Scientist: The target is an archaeal HicB-like antitoxin domain-containing protein: MELQLTAVLRKEDVGGYSSVCPELEVASQGETVDEAIENLKEATELYLEGAKELGVLNEKLSEAGIEIKEGCVRKSPVLTTPIHAVMPA

The starting nanobody, numbered sequentially along its chain, is: QVQLVESGGGLVQAGGSLRLSCAASGSKRVQFHYGWYRQAPGKQRDFLAVIKIDGSINYADSVKGRFTISRDNAKNTAYLQMNSLKVEDTAVYYCAASVSRNLDVPYWGQGTQVTVSS

Folding the sequences together gives this model.
């Protein structure tokens, strides 16, 4: 069973990338986009494993607004969309 | 699986110093937020200090100015430098590590005993 979560990446001025899973507030990084994603996946899996070991996995998923549906990929409530903002003069 | 190993505890006279270490194993690519806690016999586990991945630090008022938390990312290790130790600092000291900023799903170490004698 897979859980579909969001990865938000940022290219850093000093090189490399930072990555965040906003649903669970987990962060990671990498030298490349692919590495930052893989490291974030590993960190997120450690979070979920830890929550299961503590008996709080369902509680943490519910707090993140994640619906669990049998036989399907579980989906996050996080939506992304661009916005346009006016720069100051 | 992540495992935490505390070290550096022991017996020390009041006014002395100790440096505790907490080494995280099980993943070399993942960085953690670290916290230090302690538990004296018959008492609840007390928060002492936290250091986040971004380097931000907070201390409990009871240890501010005496204890210093730090980290070495290359070694996946957190440290607690304890100065001016008092008999009331006697406790088992625990390290916690989490990938979550709030440390709400922590991995815990086994604890290391610190005993301060007068």
């Amino acid at each position: 069973m897979e859980l579909q979560l969001t990865a938000v990446l940022r290219k850093e001025d000093v090189g490399g990338y930072s990555s965040v899973c906003p649903e669970l507030e987990v962060a990671s990084q990498g030298e490349t986009v692919d590495e930052a994603i893989e490291n974030l996946k590993e960190a997120t899996e450690l979070y979920l494993e830890g929550a299961k070991e503590l008996g709080v996995l369902n509680e943490k998923l519910s707090e993140a607004g994640i619906e669990i549906k049998e036989g399907c990929v579980r989906k996050s409530p996080v939506l992304t969309t661009p916005i346009h903002a006016v720069m100051p003069a | 699986q992540v495992q935490l190993v505390e070290s550096g505890g022991g017996l020390v006279q009041a006014g002395g110093s100790l440096r505790l270490s907490c080494a995280a194993s099980g993943s070399k690519r993942v960085q953690f937020h670290y916290g230090w806690y302690r538990q004296a016999p018959g008492k609840q586990r007390d928060f002492l200090a936290v250091i986040k991945i971004d380097g931000s630090i907070n201390y409990a008022d009871s240890v501010k100015g005496r204890f210093t938390i730090s980290r070495d990312n290359a070694k996946n290790t957190a440290y607690l430098q304890m100065n001016s130790l008092k008999v009331e600092d006697t406790a088992v000291y625990y390290c916690a590590a989490s990938v979550s900023r709030n440390l709400d799903v922590p991995y815990w170490g086994q604890g290391t005993q610190v005993t301060v004698s007068s």

Colleague: All structures and outcomes here are computed, and none is confirmed by experiment.

Scientist: With p.Val30Lys and p.Pro106Leu, does the binder hold the target as well as before?

Colleague: No, its predicted hold is weaker. Val30 in CDR1 rests against the target's helical Glu42, Ala43 and Leu46, while Pro106 in CDR3 grazes target Leu54. The variant has no reliable pose, so neither substitution can be singled out.

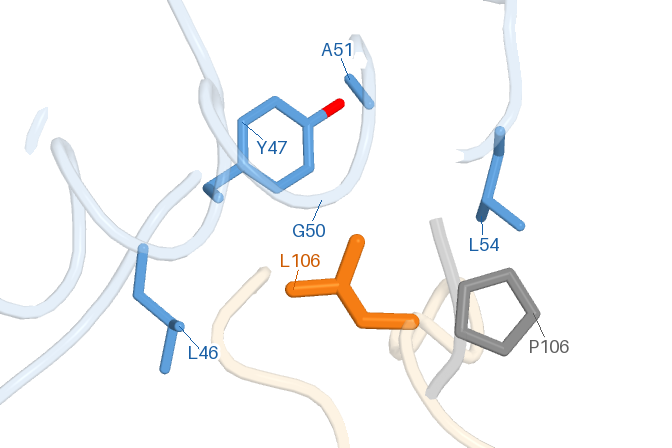
Position 106 with p.Pro106Leu near target Leu46, Tyr47 and Leu54, with the old side chain gray, the new orange and target residues blue. Dashes in these pictures mark polar contacts in a single prediction; the discussion ignores those that don't recur across predictions.

Scientist: Would p.Val99Leu with p.Val105Ile make the complex more or less stable?

Colleague: Less stable, as modelled. Both valines are in CDR3: Val99 meets target Val26, Ala43 and Tyr47, and Val105 meets Tyr47, Gly50, Ala51 and Lys60. Longer side chains might disturb that fit, but the new pose is too uncertain to tell.

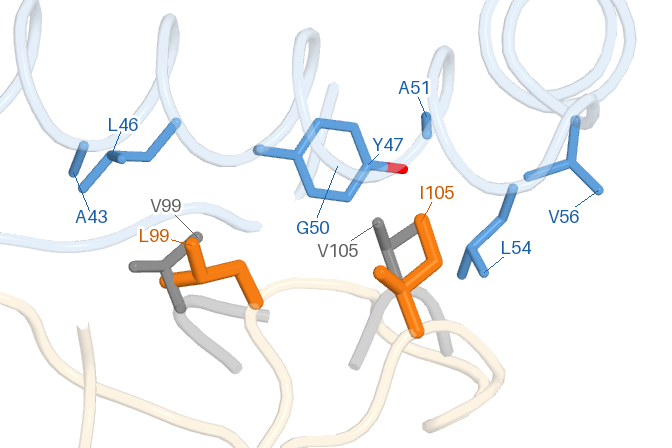
The p.Val99Leu and p.Val105Ile substitutions beside target Ala43, Tyr47 and Ala51.

Scientist: Do p.Ser100Gly and p.Asp104Gly raise, lower or preserve binding?

Colleague: They lower predicted binding. Ser100 touches target Tyr47, and Asp104 forms a salt bridge with target Lys60. Glycines remove both side chains and may loosen CDR3, though no dependable pose shows this.

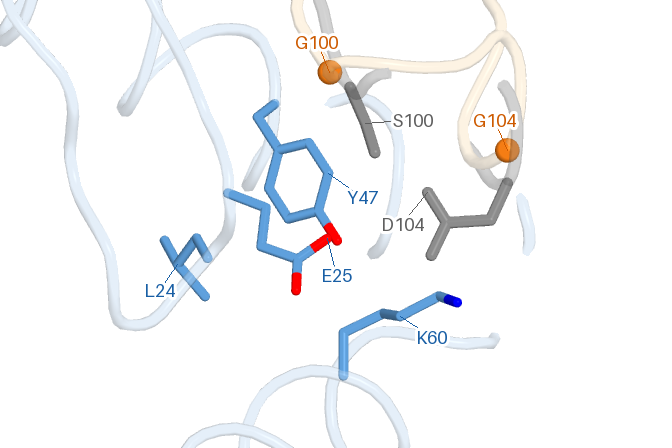
The p.Ser100Gly and p.Asp104Gly substitutions near target Tyr47 and Lys60.

Scientist: Does p.Phe32Ile with p.Val99Ile reduce the hold?

Colleague: Yes, the computed hold is reduced. Phe32 in CDR1 lies against target Leu46, next to the patch Val99 covers. Both replacements are hydrophobic, so shape may matter, but their placement is unresolved.

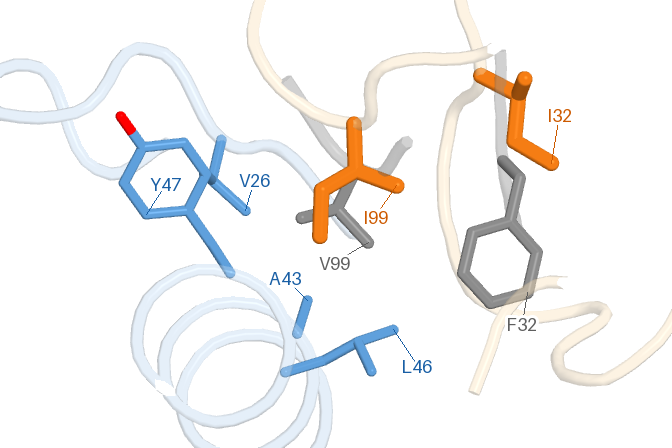
The p.Phe32Ile and p.Val99Ile substitutions beside target Val26, Leu46 and Tyr47.

Scientist: Tell me whether p.Arg29Tyr with p.Val99Asn gains or loses affinity.

Colleague: It loses predicted affinity. The variant gives up Arg29's salt bridge from CDR1 to target Glu42 and puts a polar amide where Val99 meets a largely nonpolar patch. Either could matter, and the pose is unreliable.

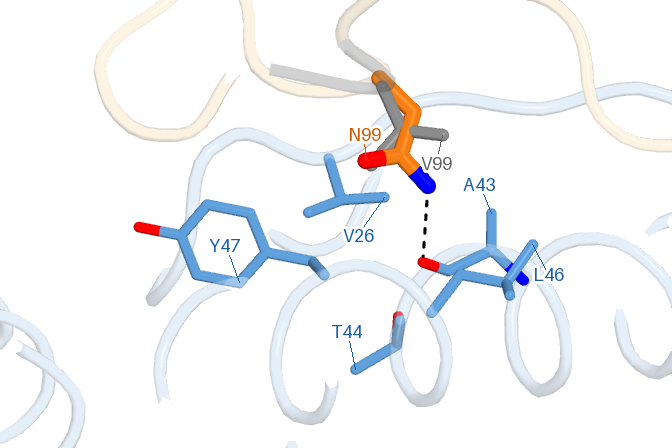
The p.Val99Asn substitution near target Val26, Ala43 and Tyr47.

Scientist: Is p.Arg29Ser with p.Val105His worth synthesizing for tighter binding?

Colleague: No, it is expected to bind worse. Serine cannot form the salt bridge to target Glu42, and histidine may be bulky against target Gly50 and Ala51. With no trustworthy pose, both remain conjectures.

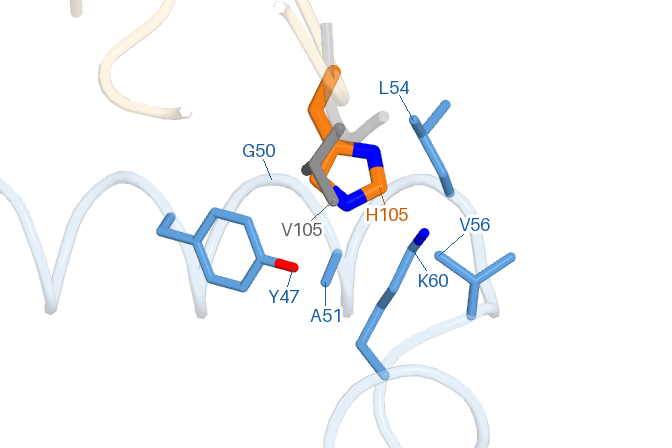
The p.Val105His substitution facing target Tyr47, Gly50 and Ala51.

Scientist: Does p.Val99Ile alone hold on as well as the incumbent?

Colleague: No, less well in the prediction. One extra methylene beside target Val26, Ala43 and Tyr47 is enough to leave the pose uncertain. Hydrophobicity alone apparently does not satisfy this position.

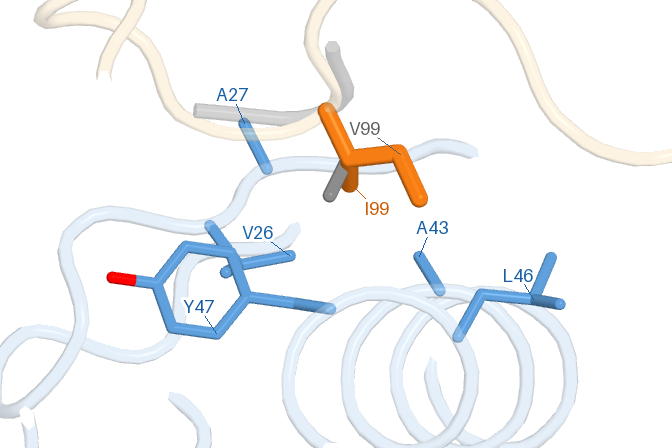
The p.Val99Ile substitution among target Val26, Ala43 and Tyr47.

Scientist: If p.Phe32Trp and p.Ser100Tyr go in, is the complex more or less stable?

Colleague: Predicted stability falls. Larger aromatics replace the side chains touching target Leu46 and Tyr47, respectively. They may not fit, but no convincing arrangement emerges to check that.

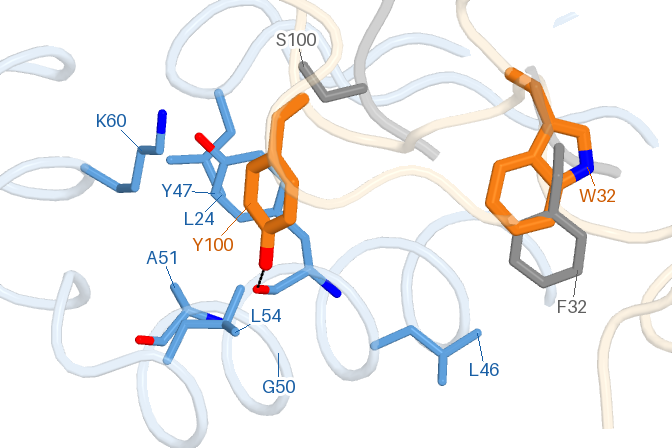
The p.Phe32Trp and p.Ser100Tyr substitutions near target Leu24, Leu46 and Tyr47.

Scientist: Consider p.Val30His with p.Val105Ser. What happens to binding?

Colleague: Computed binding drops. Both valines cover target helix, around Ala43 and Ala51 respectively, and more polar replacements plausibly suit those surfaces less. The variant's own contacts cannot be established.

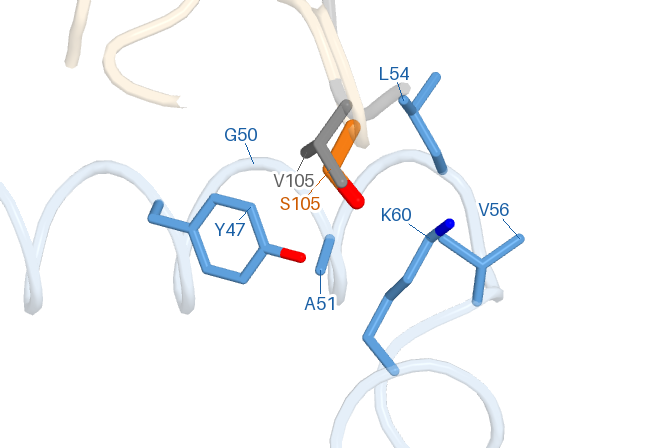
The p.Val105Ser substitution beside target Tyr47, Gly50 and Ala51.

Scientist: Does p.Ser100Arg weaken the hold?

Colleague: Yes, the modelled hold weakens. A long, positive side chain replaces the small serine against target Tyr47. Although target Glu25 is nearby, no reliable pose emerges, so an opposite charge is apparently not enough.

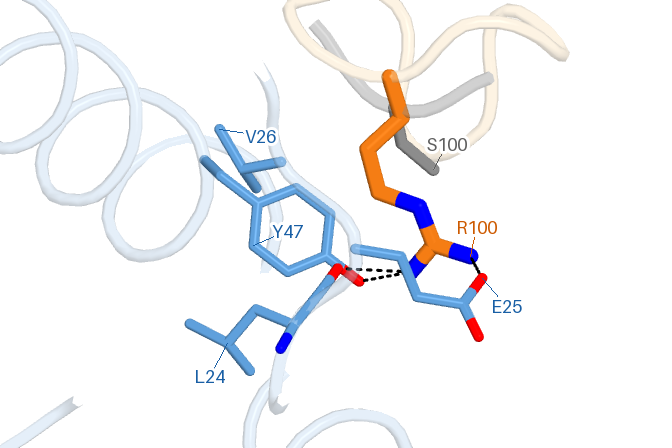
The p.Ser100Arg substitution near target Leu24, Glu25 and Tyr47.

Scientist: Does p.Ser27Val with p.Asp104Phe gain or lose affinity?

Colleague: It is predicted to lose affinity. Ser27 in CDR1 hydrogen-bonds to target Glu42, and Asp104 pairs with target Lys60. Nonpolar side chains can do neither, which may explain the loss, though the new pose is unsettled.

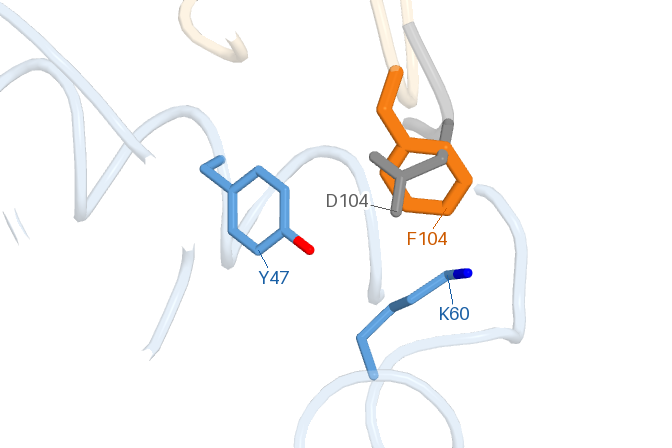
The p.Asp104Phe substitution beside target Tyr47 and Lys60.

Scientist: Is p.Val30Leu with p.Ser100His worth making?

Colleague: Likely yes: predicted binding improves, and this variant replaces the starting design as the incumbent. Leu30 keeps target Glu42 and Ala43 while trading Leu46 for Asn39. His100 retains the contact with target Tyr47, adds Glu25 and hydrogen-bonds to the Leu24 backbone.

Elsewhere, binder Arg101 now leans on target Glu25, and binder Tyr107 swaps its hydrogen bond to the Leu46 backbone for packing against that residue. The broader CDR3 contact may help, but the credit belongs to the pair.

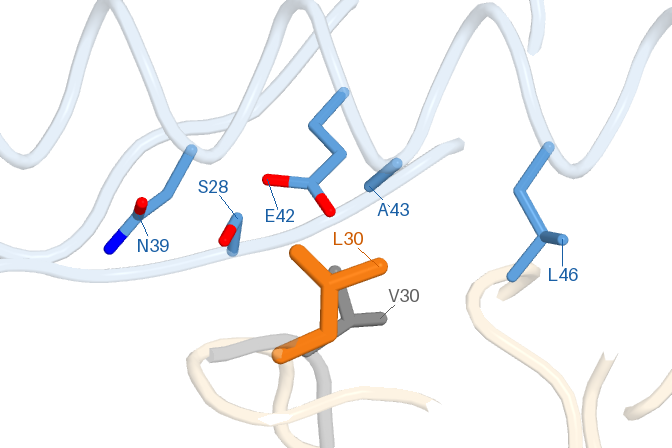
The p.Val30Leu substitution against target Asn39, Glu42 and Ala43.

Scientist: With p.Arg101Leu added, does the binder hold on as well?

Colleague: Yes, even better by prediction, so it is carried forward. Like arginine, Leu101 in CDR3 touches target Glu25 and makes a backbone-to-backbone hydrogen bond with it, but it also reaches Ala27. Nonpolar cover on this strand seems more useful than positive charge.

Meanwhile, binder Asp104 and Val105 stop packing against target Lys60, and Asp104 moves clear of the like-charged target Glu63.

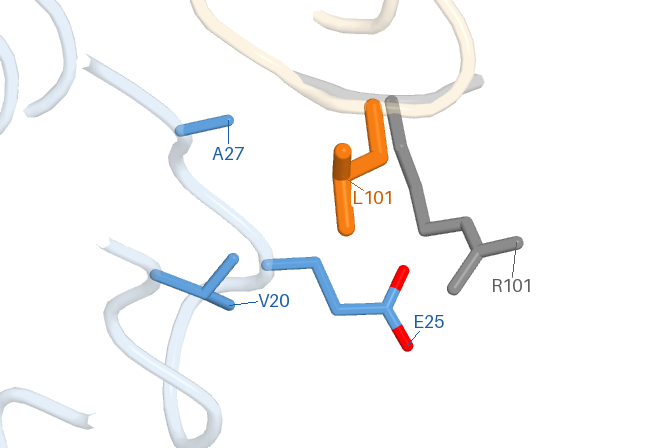
The p.Arg101Leu substitution near target Val20, Glu25 and Ala27.

Scientist: Would p.His100Lys make the complex more or less stable?

Colleague: Far less stable, as computed, with no credible pose. The histidine hydrogen-bonds to the target's Leu24 backbone while lying against Glu25 and Tyr47. I infer that a compact polar ring suits this site better than a flexible cation, consistent with arginine's earlier result.

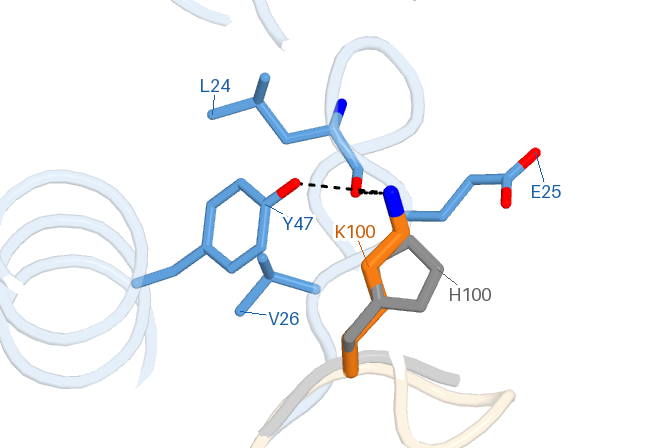
The p.His100Lys substitution among target Leu24, Glu25 and Tyr47.

Scientist: Do p.Asp54Val and p.Ile57Thr raise, lower or preserve binding?

Colleague: They roughly preserve predicted binding, and the incumbent stays. Neither original CDR2 residue has a consistent target contact. Val54 only brushes target Glu12 and Ser18, and Thr57 remains uninvolved, so both appear peripheral. A hydrogen bond from binder Gln1 to target Glu53 disappears without evident cost.

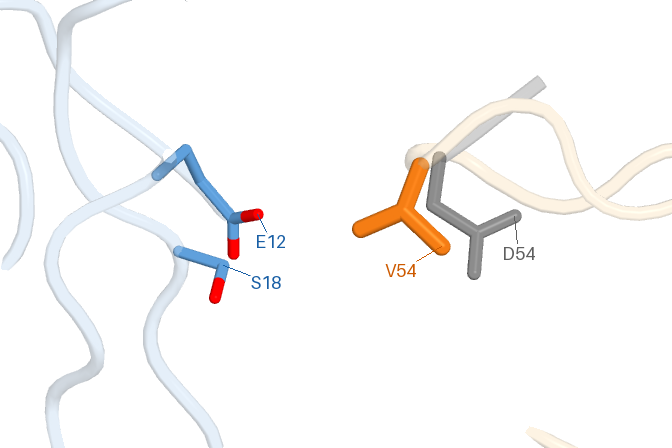
The p.Asp54Val substitution near target Glu12 and Ser18.

Scientist: Does p.Arg29Phe reduce the hold?

Colleague: No, the predicted hold is about the same, so the incumbent remains. Arg29's hydrogen bond to target Asn39 and salt bridge to Glu42 give way to a ring lying across Asn39, Glu42 and Ala43.

Binder Leu30 loses Asn39 and Glu42, and Gln1 loses its hydrogen bond, while binder Ile53 gains target Gln29. Packing seems able to compensate for the salt bridge.

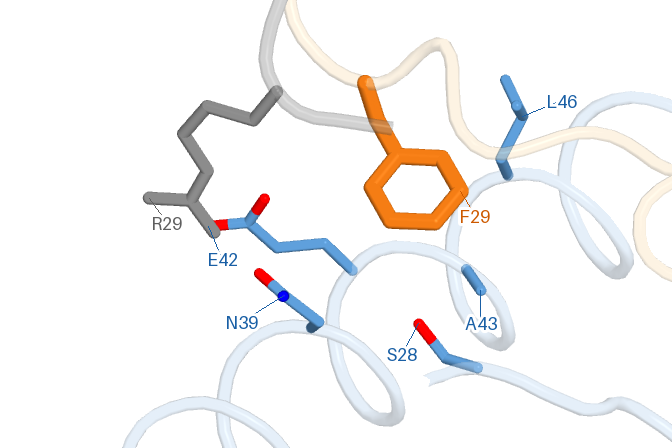
The p.Arg29Phe substitution beside target Asn39, Glu42 and Ala43, with the old binder laid onto the new pose.

Scientist: Tell me whether p.Lys28Ser with p.His33Asn gains or loses affinity.

Colleague: It gains predicted affinity and becomes the incumbent. Neither new CDR1 residue contacts the target consistently; previously, only His33 grazed target Ala27. Binder Ile53 in CDR2 gains target Gln29, and Gln1 loses its bond to Glu53. Those shifts also accompany p.Arg29Phe, so the contacts do not explain the improvement.

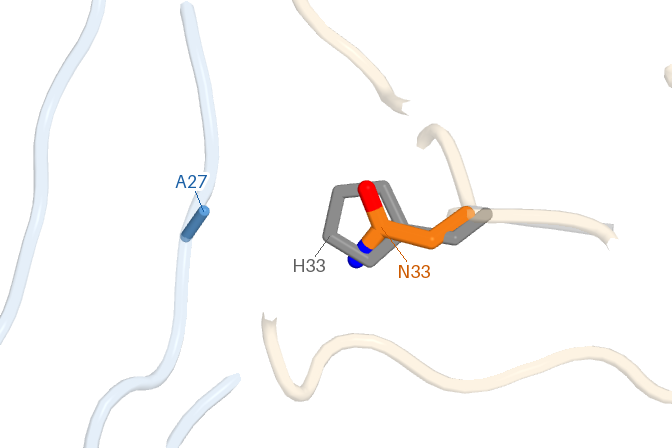
The p.His33Asn substitution near target Ala27.

Scientist: Is p.Arg29Ser with p.Gln31Lys worth synthesizing?

Colleague: No, it is expected to bind worse. Ser29 loses the salt bridge to target Glu42 and, unlike phenylalanine, offers no lasting contact in exchange. Binder Lys31 touches target Gln29 as the glutamine did. That points toward position 29, although lysine's effect is not isolated.

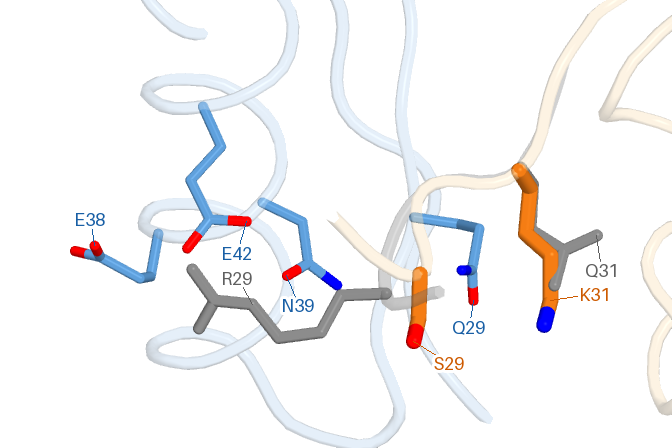
The p.Arg29Ser and p.Gln31Lys substitutions near target Gln29, Asn39 and Glu42.

Scientist: Does the p.Val99Tyr variant hold on as well as the incumbent?

Colleague: Yes, and better in the prediction, so it is kept. Tyr99 preserves the backbone-to-backbone hydrogen bond with target Ala27 and the contact with Ala43, while exchanging Val26 and Tyr47 for Leu46. Binder Phe32 and Tyr107 lose Leu46, suggesting that the new ring takes over their role. Binder Asp104 again packs against target Lys60, near Glu63.

Isoleucine's earlier loss therefore need not mean a size limit. A flat ring may reach surface that isoleucine cannot, although the surrounding binder has also changed.

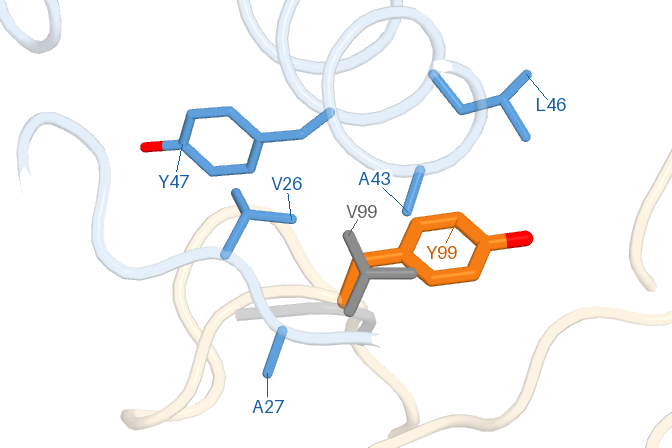
The p.Val99Tyr substitution among target Ala27, Ala43 and Leu46.

Scientist: Which design is best overall?

Colleague: This one, carrying p.Lys28Ser, p.Val30Leu, p.His33Asn, p.Val99Tyr, p.Ser100His and p.Arg101Leu. Its modelled interface is confident, and its predicted binding is far better than the start's.

Its sequence is: QVQLVESGGGLVQAGGSLRLSCAASGSSRLQFNYGWYRQAPGKQRDFLAVIKIDGSINYADSVKGRFTISRDNAKNTAYLQMNSLKVEDTAVYYCAASYHLNLDVPYWGQGTQVTVSS

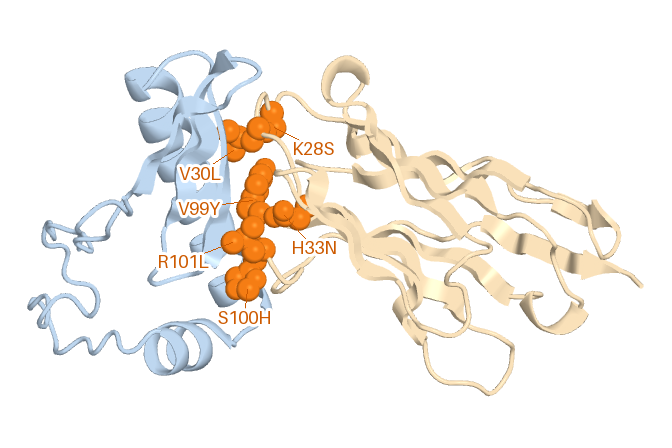
The whole final complex, with the target pale blue, the binder pale orange and side chains that differ from the start as orange spheres.

Scientist: What does this target want from a binder?

Colleague: The predictions favor a CDR3 spanning the target's strand and helix. Along the strand, binder positions 99 and 101 make backbone hydrogen bonds to Ala27 and Glu25. Tyrosine at 99 covers target Ala43 and Leu46, histidine at 100 links Leu24, Glu25 and Tyr47, and leucine at 101 covers Ala27. Binder Asn102 adds a hydrogen bond to target Glu25, Asp104 engages Tyr47 and Lys60, and the small, nonpolar Val105 sits against Gly50 and Ala51.

In CDR1, they favor leucine at 30 and a substantial side chain at 29, arginine or phenylalanine, against target Asn39 and Glu42. Binder Gln31 and Ile53 add contact with target Gln29.

They disfavor lysine or arginine at binder position 100 and, in the starting background, isoleucine at 99. Serine at 29, more polar residues at 30 or 105, and replacements for Phe32 or Asp104 also look unpromising, though that evidence comes only from paired substitutions.